Mutating a minibinder against a Methanothermobacter histidine kinase

The target was a histidine kinase from Methanothermobacter, possibly a single domain of it: MSMSMIHEKLYRSENLSDIDVRGYIEGLVRSIMFSYQKPDQRVDVRFDLDDVKLNIDTIMPLGLIINELVTNAFKYAFPNGDGELLVSLKRRGDNFVLRVADNGVGLPSDFSLDNLRSLGMLLVRNLTGQLDGTLEYTSGSGTEFQIEFSEIRYAERF

The starting minibinder was: SEEEWILEVAELLVEYKEKGDDKEISEKISELLHKLFTSDDKEVNRIANSLYVRWKAIKELLKALQ

Computed backbone of the complex, before any changes:
């Protein structure tokens, strides 16, 4: 199932303001896995997803962020090997925290959020700003990206 | 630059959603995506495809809300 088909199913939902995020994230990440996992690569994908609902305006940029971060993990974190990828979404008060973490080779030592050279990470930073969120990371014996954000809300008109 | 075009499309998609399928915004998005799709860089092409998918998804949202 392509990312385009997954997003189209979201828009055919009867309630675009109250979408089940767990099913969406699992479907998206599994689609990325089928597209990018190599035949001899065995990455154990784990989910730790709260049962939360988000509107479509929030889910769209969130999905692109997940797409970039998870694609990076399959392309770079596990060169010719096995590993583990965690995708987590947890409620934190009025906000939400997305974590995408791997136990792979980690980030280059000169990696910095202040001087991004990856086009995908530049997009992630921009999308995080659209969510009015914050982007943080840790790197060592693997990599973890953490994005805290709030649901996008628009004033209704009459 | 390709970086600037990627970020510009991302911002235009927000505006496109807010203004409801605005023709001038659509033409600019199309122009920038065309430039990105002609790139020799496979990573640029992958990112352009992701932005194109988002654009299509917003179109379907706007259609569903009419």

All structures and binding outcomes here are predictions, and none was checked by experiment.

1. The binder mutant Glu3→Arg/Ala57→Leu/Glu60→Val came out behind the starting design, the first reference, in the prediction. In the reference, Glu3 on helix 1 lay against the target's Leu119 and Leu122, while Ala57 and Glu60 on helix 3 rested on target Tyr11. The mutant could not be placed reliably on the target, so there were no new contacts to explain the loss.

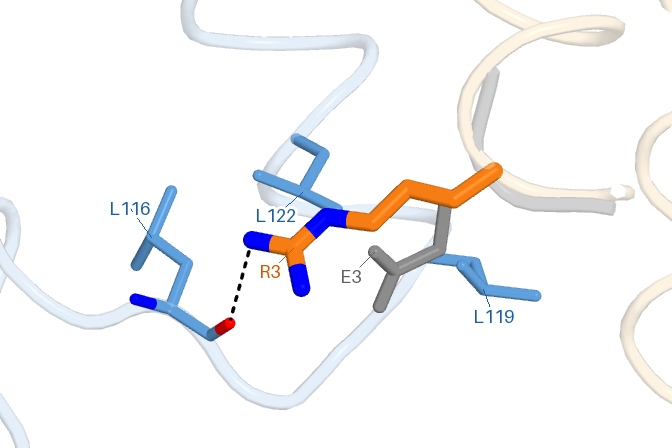
Glu3→Arg, with the old side chain in gray, the new one in orange, and target Leu116, Leu119 and Leu122 in blue. In every panel, a dashed line is a polar contact in that particular model; some don't hold up in repeat predictions, and the text doesn't count them.

2. Glu3→Ala/Glu11→Gln/Ile58→Val was a poorer predicted binder than the reference. Glu11 had formed a hydrogen bond with target Asn126, and Ile58 had touched target Met60. Shortening residues 3 and 58 may have removed useful packing, but the mutant's position was too uncertain to tell. The starting design remained the reference.

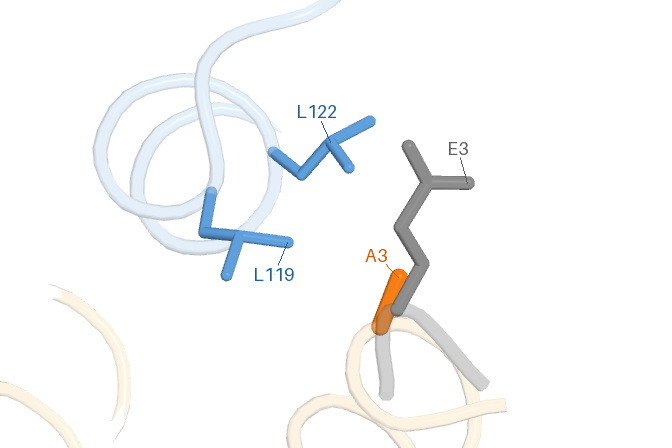
Glu3→Ala beside target Leu119 and Leu122.

3. Glu11→Gln/Arg54→Phe/Ala57→Phe came out far ahead in the prediction and became the reference. The binder shifted on the target. Arg54 had touched target Leu64 and hydrogen-bonded to Gln130, whereas Phe54 settled against Leu28, Gly63, Leu64 and Asn67. Residue 57 left target Tyr11 for Tyr24, Gly27 and Leu28, and residue 11 moved its hydrogen bond from target Asn126 to Gln130. Binder Leu7, Leu13 and Val14 found new packing, although Glu43 lost its salt bridge to target Lys75. Glycine leaves a hollow on a helix surface, so the new rings plausibly filled space above the target's glycines while covering nearby leucines. No mutation was tested alone, so the credit belonged to the set.

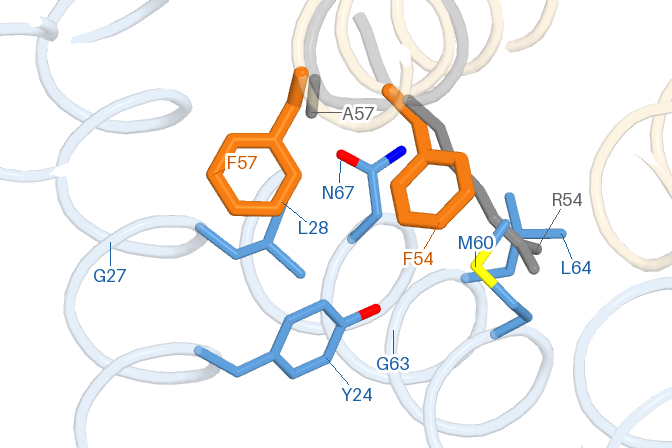
Arg54→Phe/Ala57→Phe among target Tyr24, Gly27, Leu28, Gly63, Leu64 and Asn67, with the old binder laid onto the new pose.

4. With Arg46→Asp/Ile47→Val, the design was expected to be a stronger binder, and both mutations were carried forward. On helix 3, Arg46 had made a salt bridge with target Glu68 and a hydrogen bond with Asn72, but it also lay against the positively charged Lys75. Asp46 formed a salt bridge with that lysine instead, suggesting that a short acidic side chain suited the spot better. Val47 kept the isoleucine's contact with target Leu119 and gave up the one with Gly120.

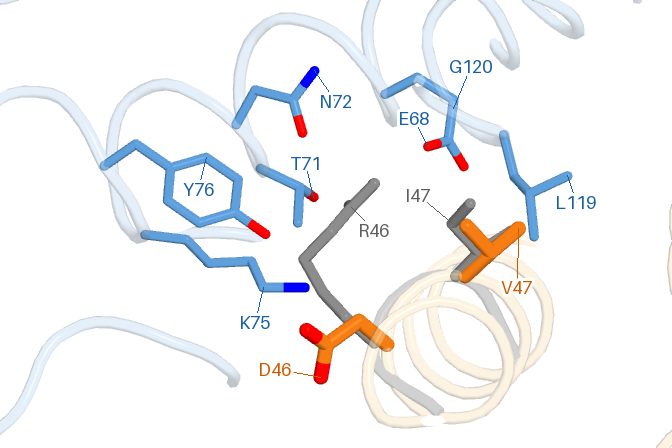
Arg46→Asp/Ile47→Val with target Glu68, Asn72, Lys75, Tyr76, Leu119 and Gly120.

5. Leu13→Ala/Asp46→Asn/Phe57→Val was a much poorer predicted binder and was set aside. Leu13 had only grazed target Met60, but Asp46 had paired with target Lys75, and Phe57 had covered target Tyr24, Gly27 and Leu28. No dependable model of the complex emerged. Asparagine lacks the charge for a salt bridge and valine lacks the reach of a ring, so either loss could have mattered.

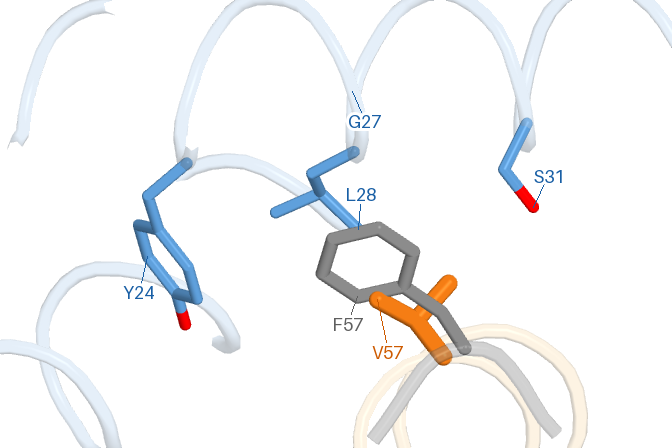
Phe57→Val near target Tyr24, Gly27, Leu28 and Ser31, with the mutant laid onto the reference pose.

6. The prediction put Leu51→Asp/Phe54→Thr/Phe57→Leu far behind the reference. These mutations all fell on the hydrophobic face of helix 3, where Leu51 and Phe54 had shared target Leu64. The binding geometry was left unresolved, but removing both rings and placing a carboxylate beside a leucine probably made this face much less favorable to bury.

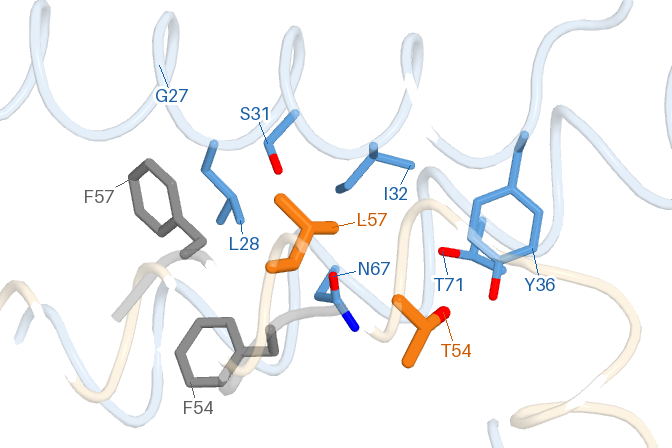
Phe54→Thr/Phe57→Leu, superimposed on the reference pose, with target Gly27, Leu28, Ser31, Tyr36 and Asn67.

7. Ala10→Lys/Gln11→Lys/Glu43→Phe was expected to bind much more weakly. In the reference, Ala10 touched target Leu123, Gln11 hydrogen-bonded to target Gln130, and Glu43 accepted hydrogen bonds from target Ser118 and the backbone of Leu119. A phenylalanine side chain cannot replace those bonds, and the lysines may have fitted poorly along helix 1. Without a trustworthy pose for the mutant, both ideas remained inferences.

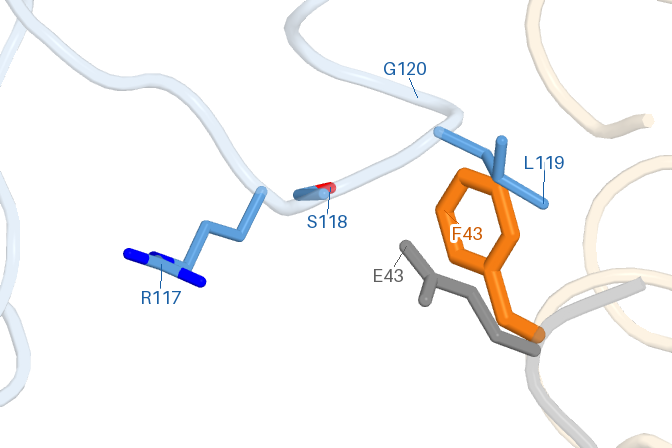
Glu43→Phe, superimposed on the reference pose, beside target Arg117, Ser118, Leu119 and Gly120.

8. Glu43→Lys/Val44→Ile/Phe54→Trp came out far behind in the prediction and had no well-defined placement. Val44 had made only glancing contact with target Leu119. The other mutations reversed the charge next to target Ser118 and enlarged the ring lying over target Gly63. Tryptophan may have been too bulky for that hollow, though losing the hydrogen bonds of binder Glu43 was also a possible cause.

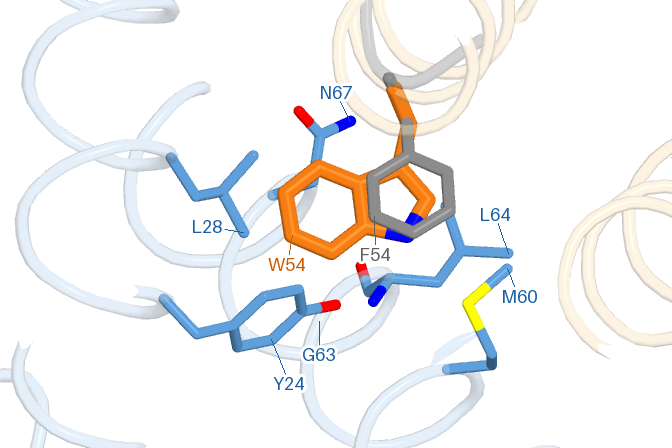
Phe54→Trp among target Leu28, Met60, Gly63, Leu64 and Asn67, with the mutant laid onto the reference pose.

9. Introducing Val14→Gly/Leu51→Trp/Ile58→Val gave a much poorer predicted binder. The original side chains had covered a hydrophobic stretch of the target: Val14 met its Met60 and Pro61, Leu51 its Leu64, and Ile58 its Met60. The mutant could not be positioned with confidence. Glycine removes packing and tends to destabilize helices, while tryptophan may have crowded the interface.

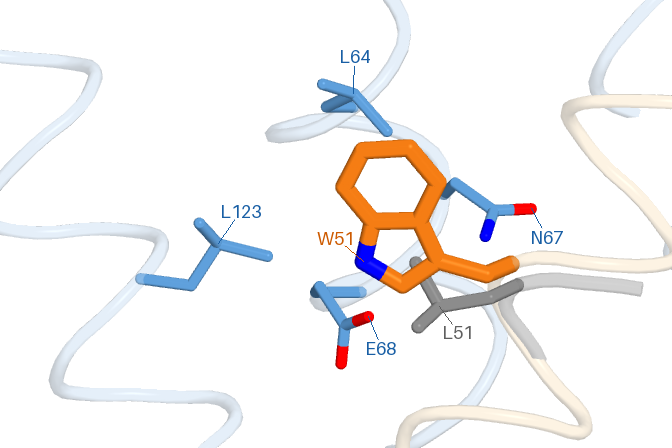
Leu51→Trp with target Leu64, Asn67, Glu68 and Leu123.

10. Ala10→Lys/Lys17→Arg was expected to be a weaker binder than the reference. Arg17 preserved the lysine's packing on target Ile56 and its salt bridge with Asp57, and also reached Tyr154. Lys10 hydrogen-bonded to target Asn126 in place of the alanine's contact with Leu123. Elsewhere on helix 1, Trp5 gained packing, but Gln11 lost its bond to target Gln130 and Val14 came away from target Met60. The new contacts apparently did not make up for those displaced.

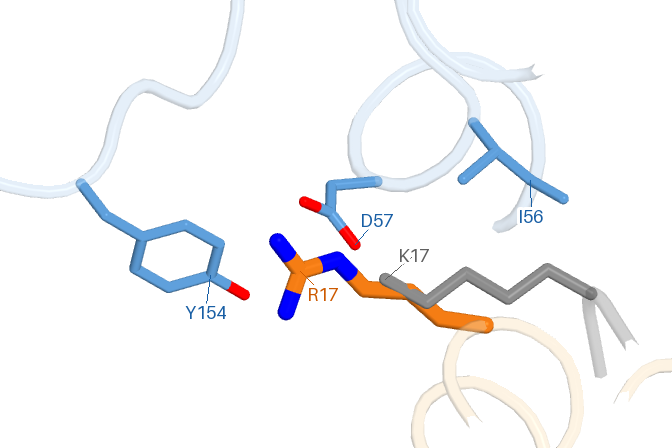
Lys17→Arg near target Ile56, Asp57 and Tyr154, with the old binder laid onto the new pose.

11. Glu3→Arg/Phe54→His/Ile58→Leu fell far behind in the prediction. The contacts explained little: His54 touched the same target residues as Phe54, Leu58 stayed on target Met60, and Arg3 still brushed target Leu119, against which Glu3 had packed. Histidine is smaller and more polar than phenylalanine, so it may have paid more to leave water and gained less from the same neighbors.

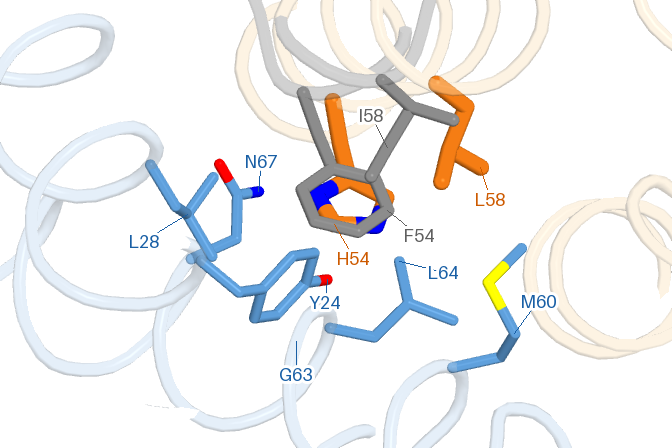
Phe54→His/Ile58→Leu among target Leu28, Met60, Gly63, Leu64 and Asn67.

12. Val14→Ile/Lys17→Phe/Glu31→Ser was a better predicted binder and replaced mutant 4 as the reference. Ile14 retained the contacts with target Met60 and Pro61 and extended to Leu64. Phe17 gave up the salt bridge to target Asp57 but lay across both Ile56 and Met60, and binder Phe54 now reached that methionine too. Fuller coverage of this hydrophobic patch was the likely benefit. Residue 31, on helix 2, had no lasting contact with the target before or after.

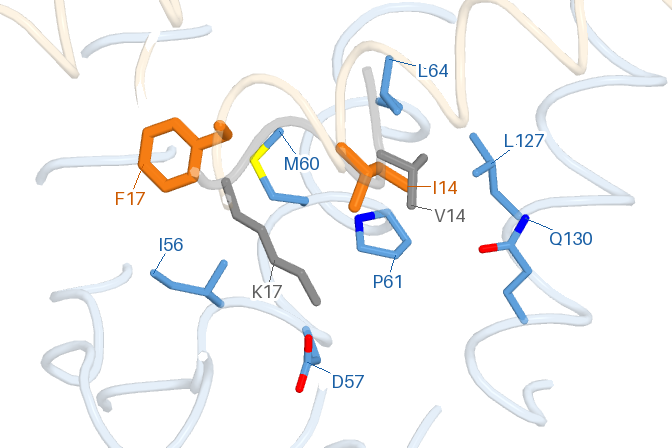
Val14→Ile/Lys17→Phe with target Ile56, Asp57, Met60, Pro61 and Leu64.

13. Gln11→Arg/Phe54→Arg was expected to be a much weaker binder. The reference used Gln11 to hydrogen-bond with target Gln130 and Phe54 to cover the patch around target Gly63, and the mutant yielded no reliable arrangement to compare. Arginine had occupied position 54 in the starting design, but in a different pose. Restoring it here would probably have pushed a charge into largely nonpolar surroundings.

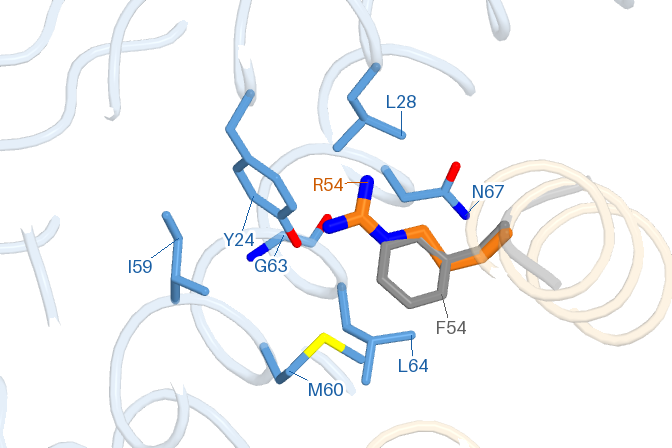
Phe54→Arg, superimposed on the reference pose, among target Leu28, Met60, Gly63, Leu64 and Asn67.

14. Glu18→Arg/Lys42→Arg/Ser50→Asp came out about level in the prediction, leaving the reference unchanged. Arg18 turned a like-charge approach to target Asp57 into a salt bridge, and Arg42 no longer sat close to target Lys75 as Lys42 had. Asp50 paired with that target lysine but brought its negative charge near target Glu68, to which Ser50 had hydrogen-bonded. Binder Asp46 also lost its own salt bridge, so the electrostatic gains and costs may have canceled.

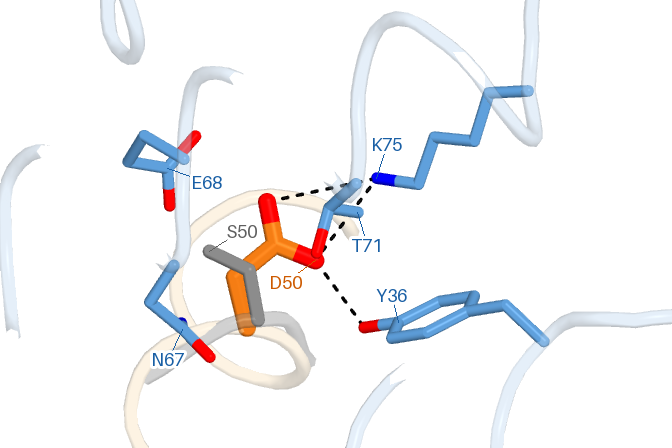
Ser50→Asp beside target Tyr36, Asn67, Glu68, Thr71 and Lys75.

15. Ile14→Leu/Lys19→Ile/Phe54→Val made a much poorer predicted binder. Leu14 kept the isoleucine's partners, and residue 19 engaged the target steadily in neither form. Val54 still touched target Leu64 and Asn67 but no longer reached Leu28, Met60 or Gly63, and binder Phe57 lost contact with target Ser31. The missing ring was the likeliest cause, although it was not tested separately.

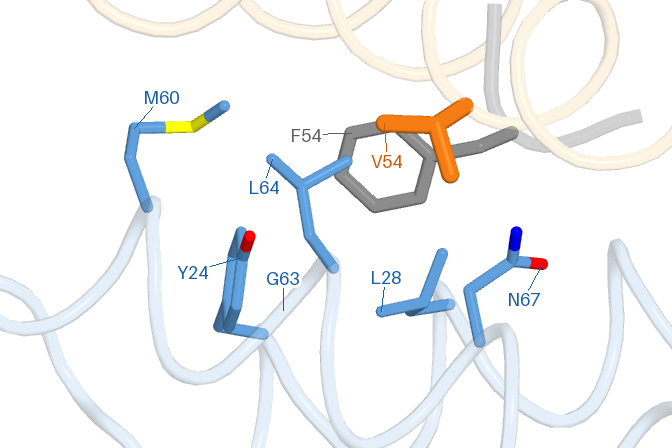
Phe54→Val among target Leu28, Met60, Gly63, Leu64 and Asn67.

16. Leu7→Phe/Ser50→Thr was expected to bind about as well as the reference and was not adopted. Phe7 added target Leu122 to the leucine's contacts with Leu123 and Asn126. Thr50 kept the serine's hydrogen bonds and added packing against target Glu68 and Thr71. Both positions seemed to tolerate a larger side chain of similar character, but the extra contacts brought no clear predicted gain.

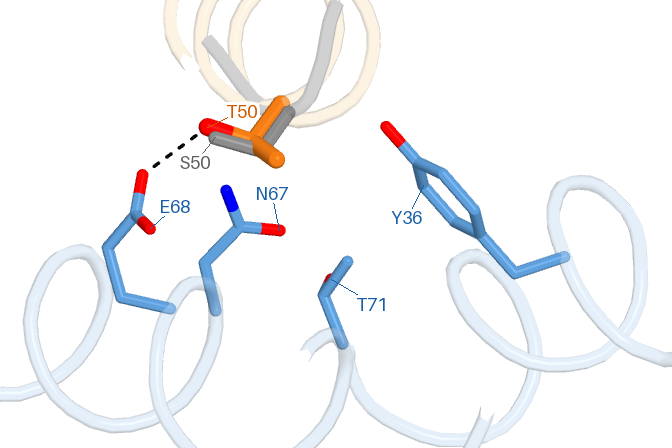
Ser50→Thr beside target Tyr36, Asn67, Glu68 and Thr71.

The best design overall was mutant 12, a far better predicted binder than the start, with a confidently modeled interface. It carried Glu11→Gln/Val14→Ile/Lys17→Phe/Glu31→Ser/Arg46→Asp/Ile47→Val/Arg54→Phe/Ala57→Phe, accumulated through mutants 3, 4 and 12.

Its sequence was: SEEEWILEVAQLLIEYFEKGDDKEISEKISSLLHKLFTSDDKEVNDVANSLYVFWKFIKELLKALQ

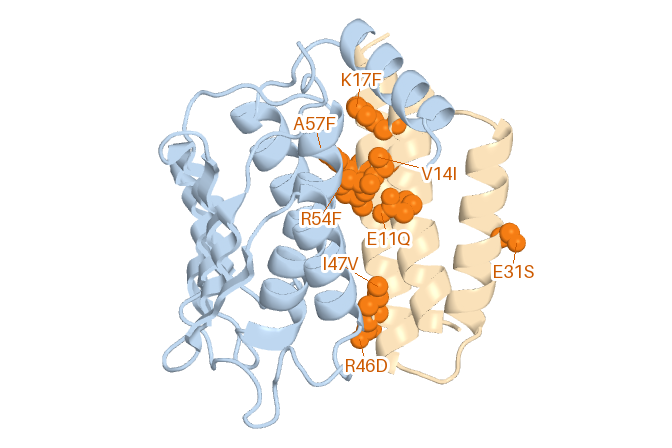
The final complex, with the target in pale blue, the binder in pale orange, and side chains that differ from the start as orange spheres.

The predictions favored a binder that covered the target's hydrophobic helical surface with helices 1 and 3. At the center, they favored phenylalanine at binder position 54, over target Leu28, Met60, Gly63 and Leu64, and at 57, over target Tyr24, Gly27 and Leu28. Nonpolar side chains at binder positions 14, 17 and 58 surrounded target Met60, and aliphatic ones at 6, 7, 44 and 47 covered target Leu119 and Leu123. Around this core, the favored polar groups were binder Gln11 facing target Gln130, a short acid at 46 facing target Lys75, and a small polar residue at 50 near target Asn67 and Glu68.

The clearest thing to avoid was replacing binder Phe54: every mutant that made it smaller, larger, more polar or charged came out far behind in the prediction. The predictions also went against mutants that shrank Phe57, put lysine at 10, replaced Glu43, or put aspartate or tryptophan at 51. Because mutations always came in groups, these preferences are inferred from combinations, and they point to well-fitted hydrophobic packing over simply adding contacts.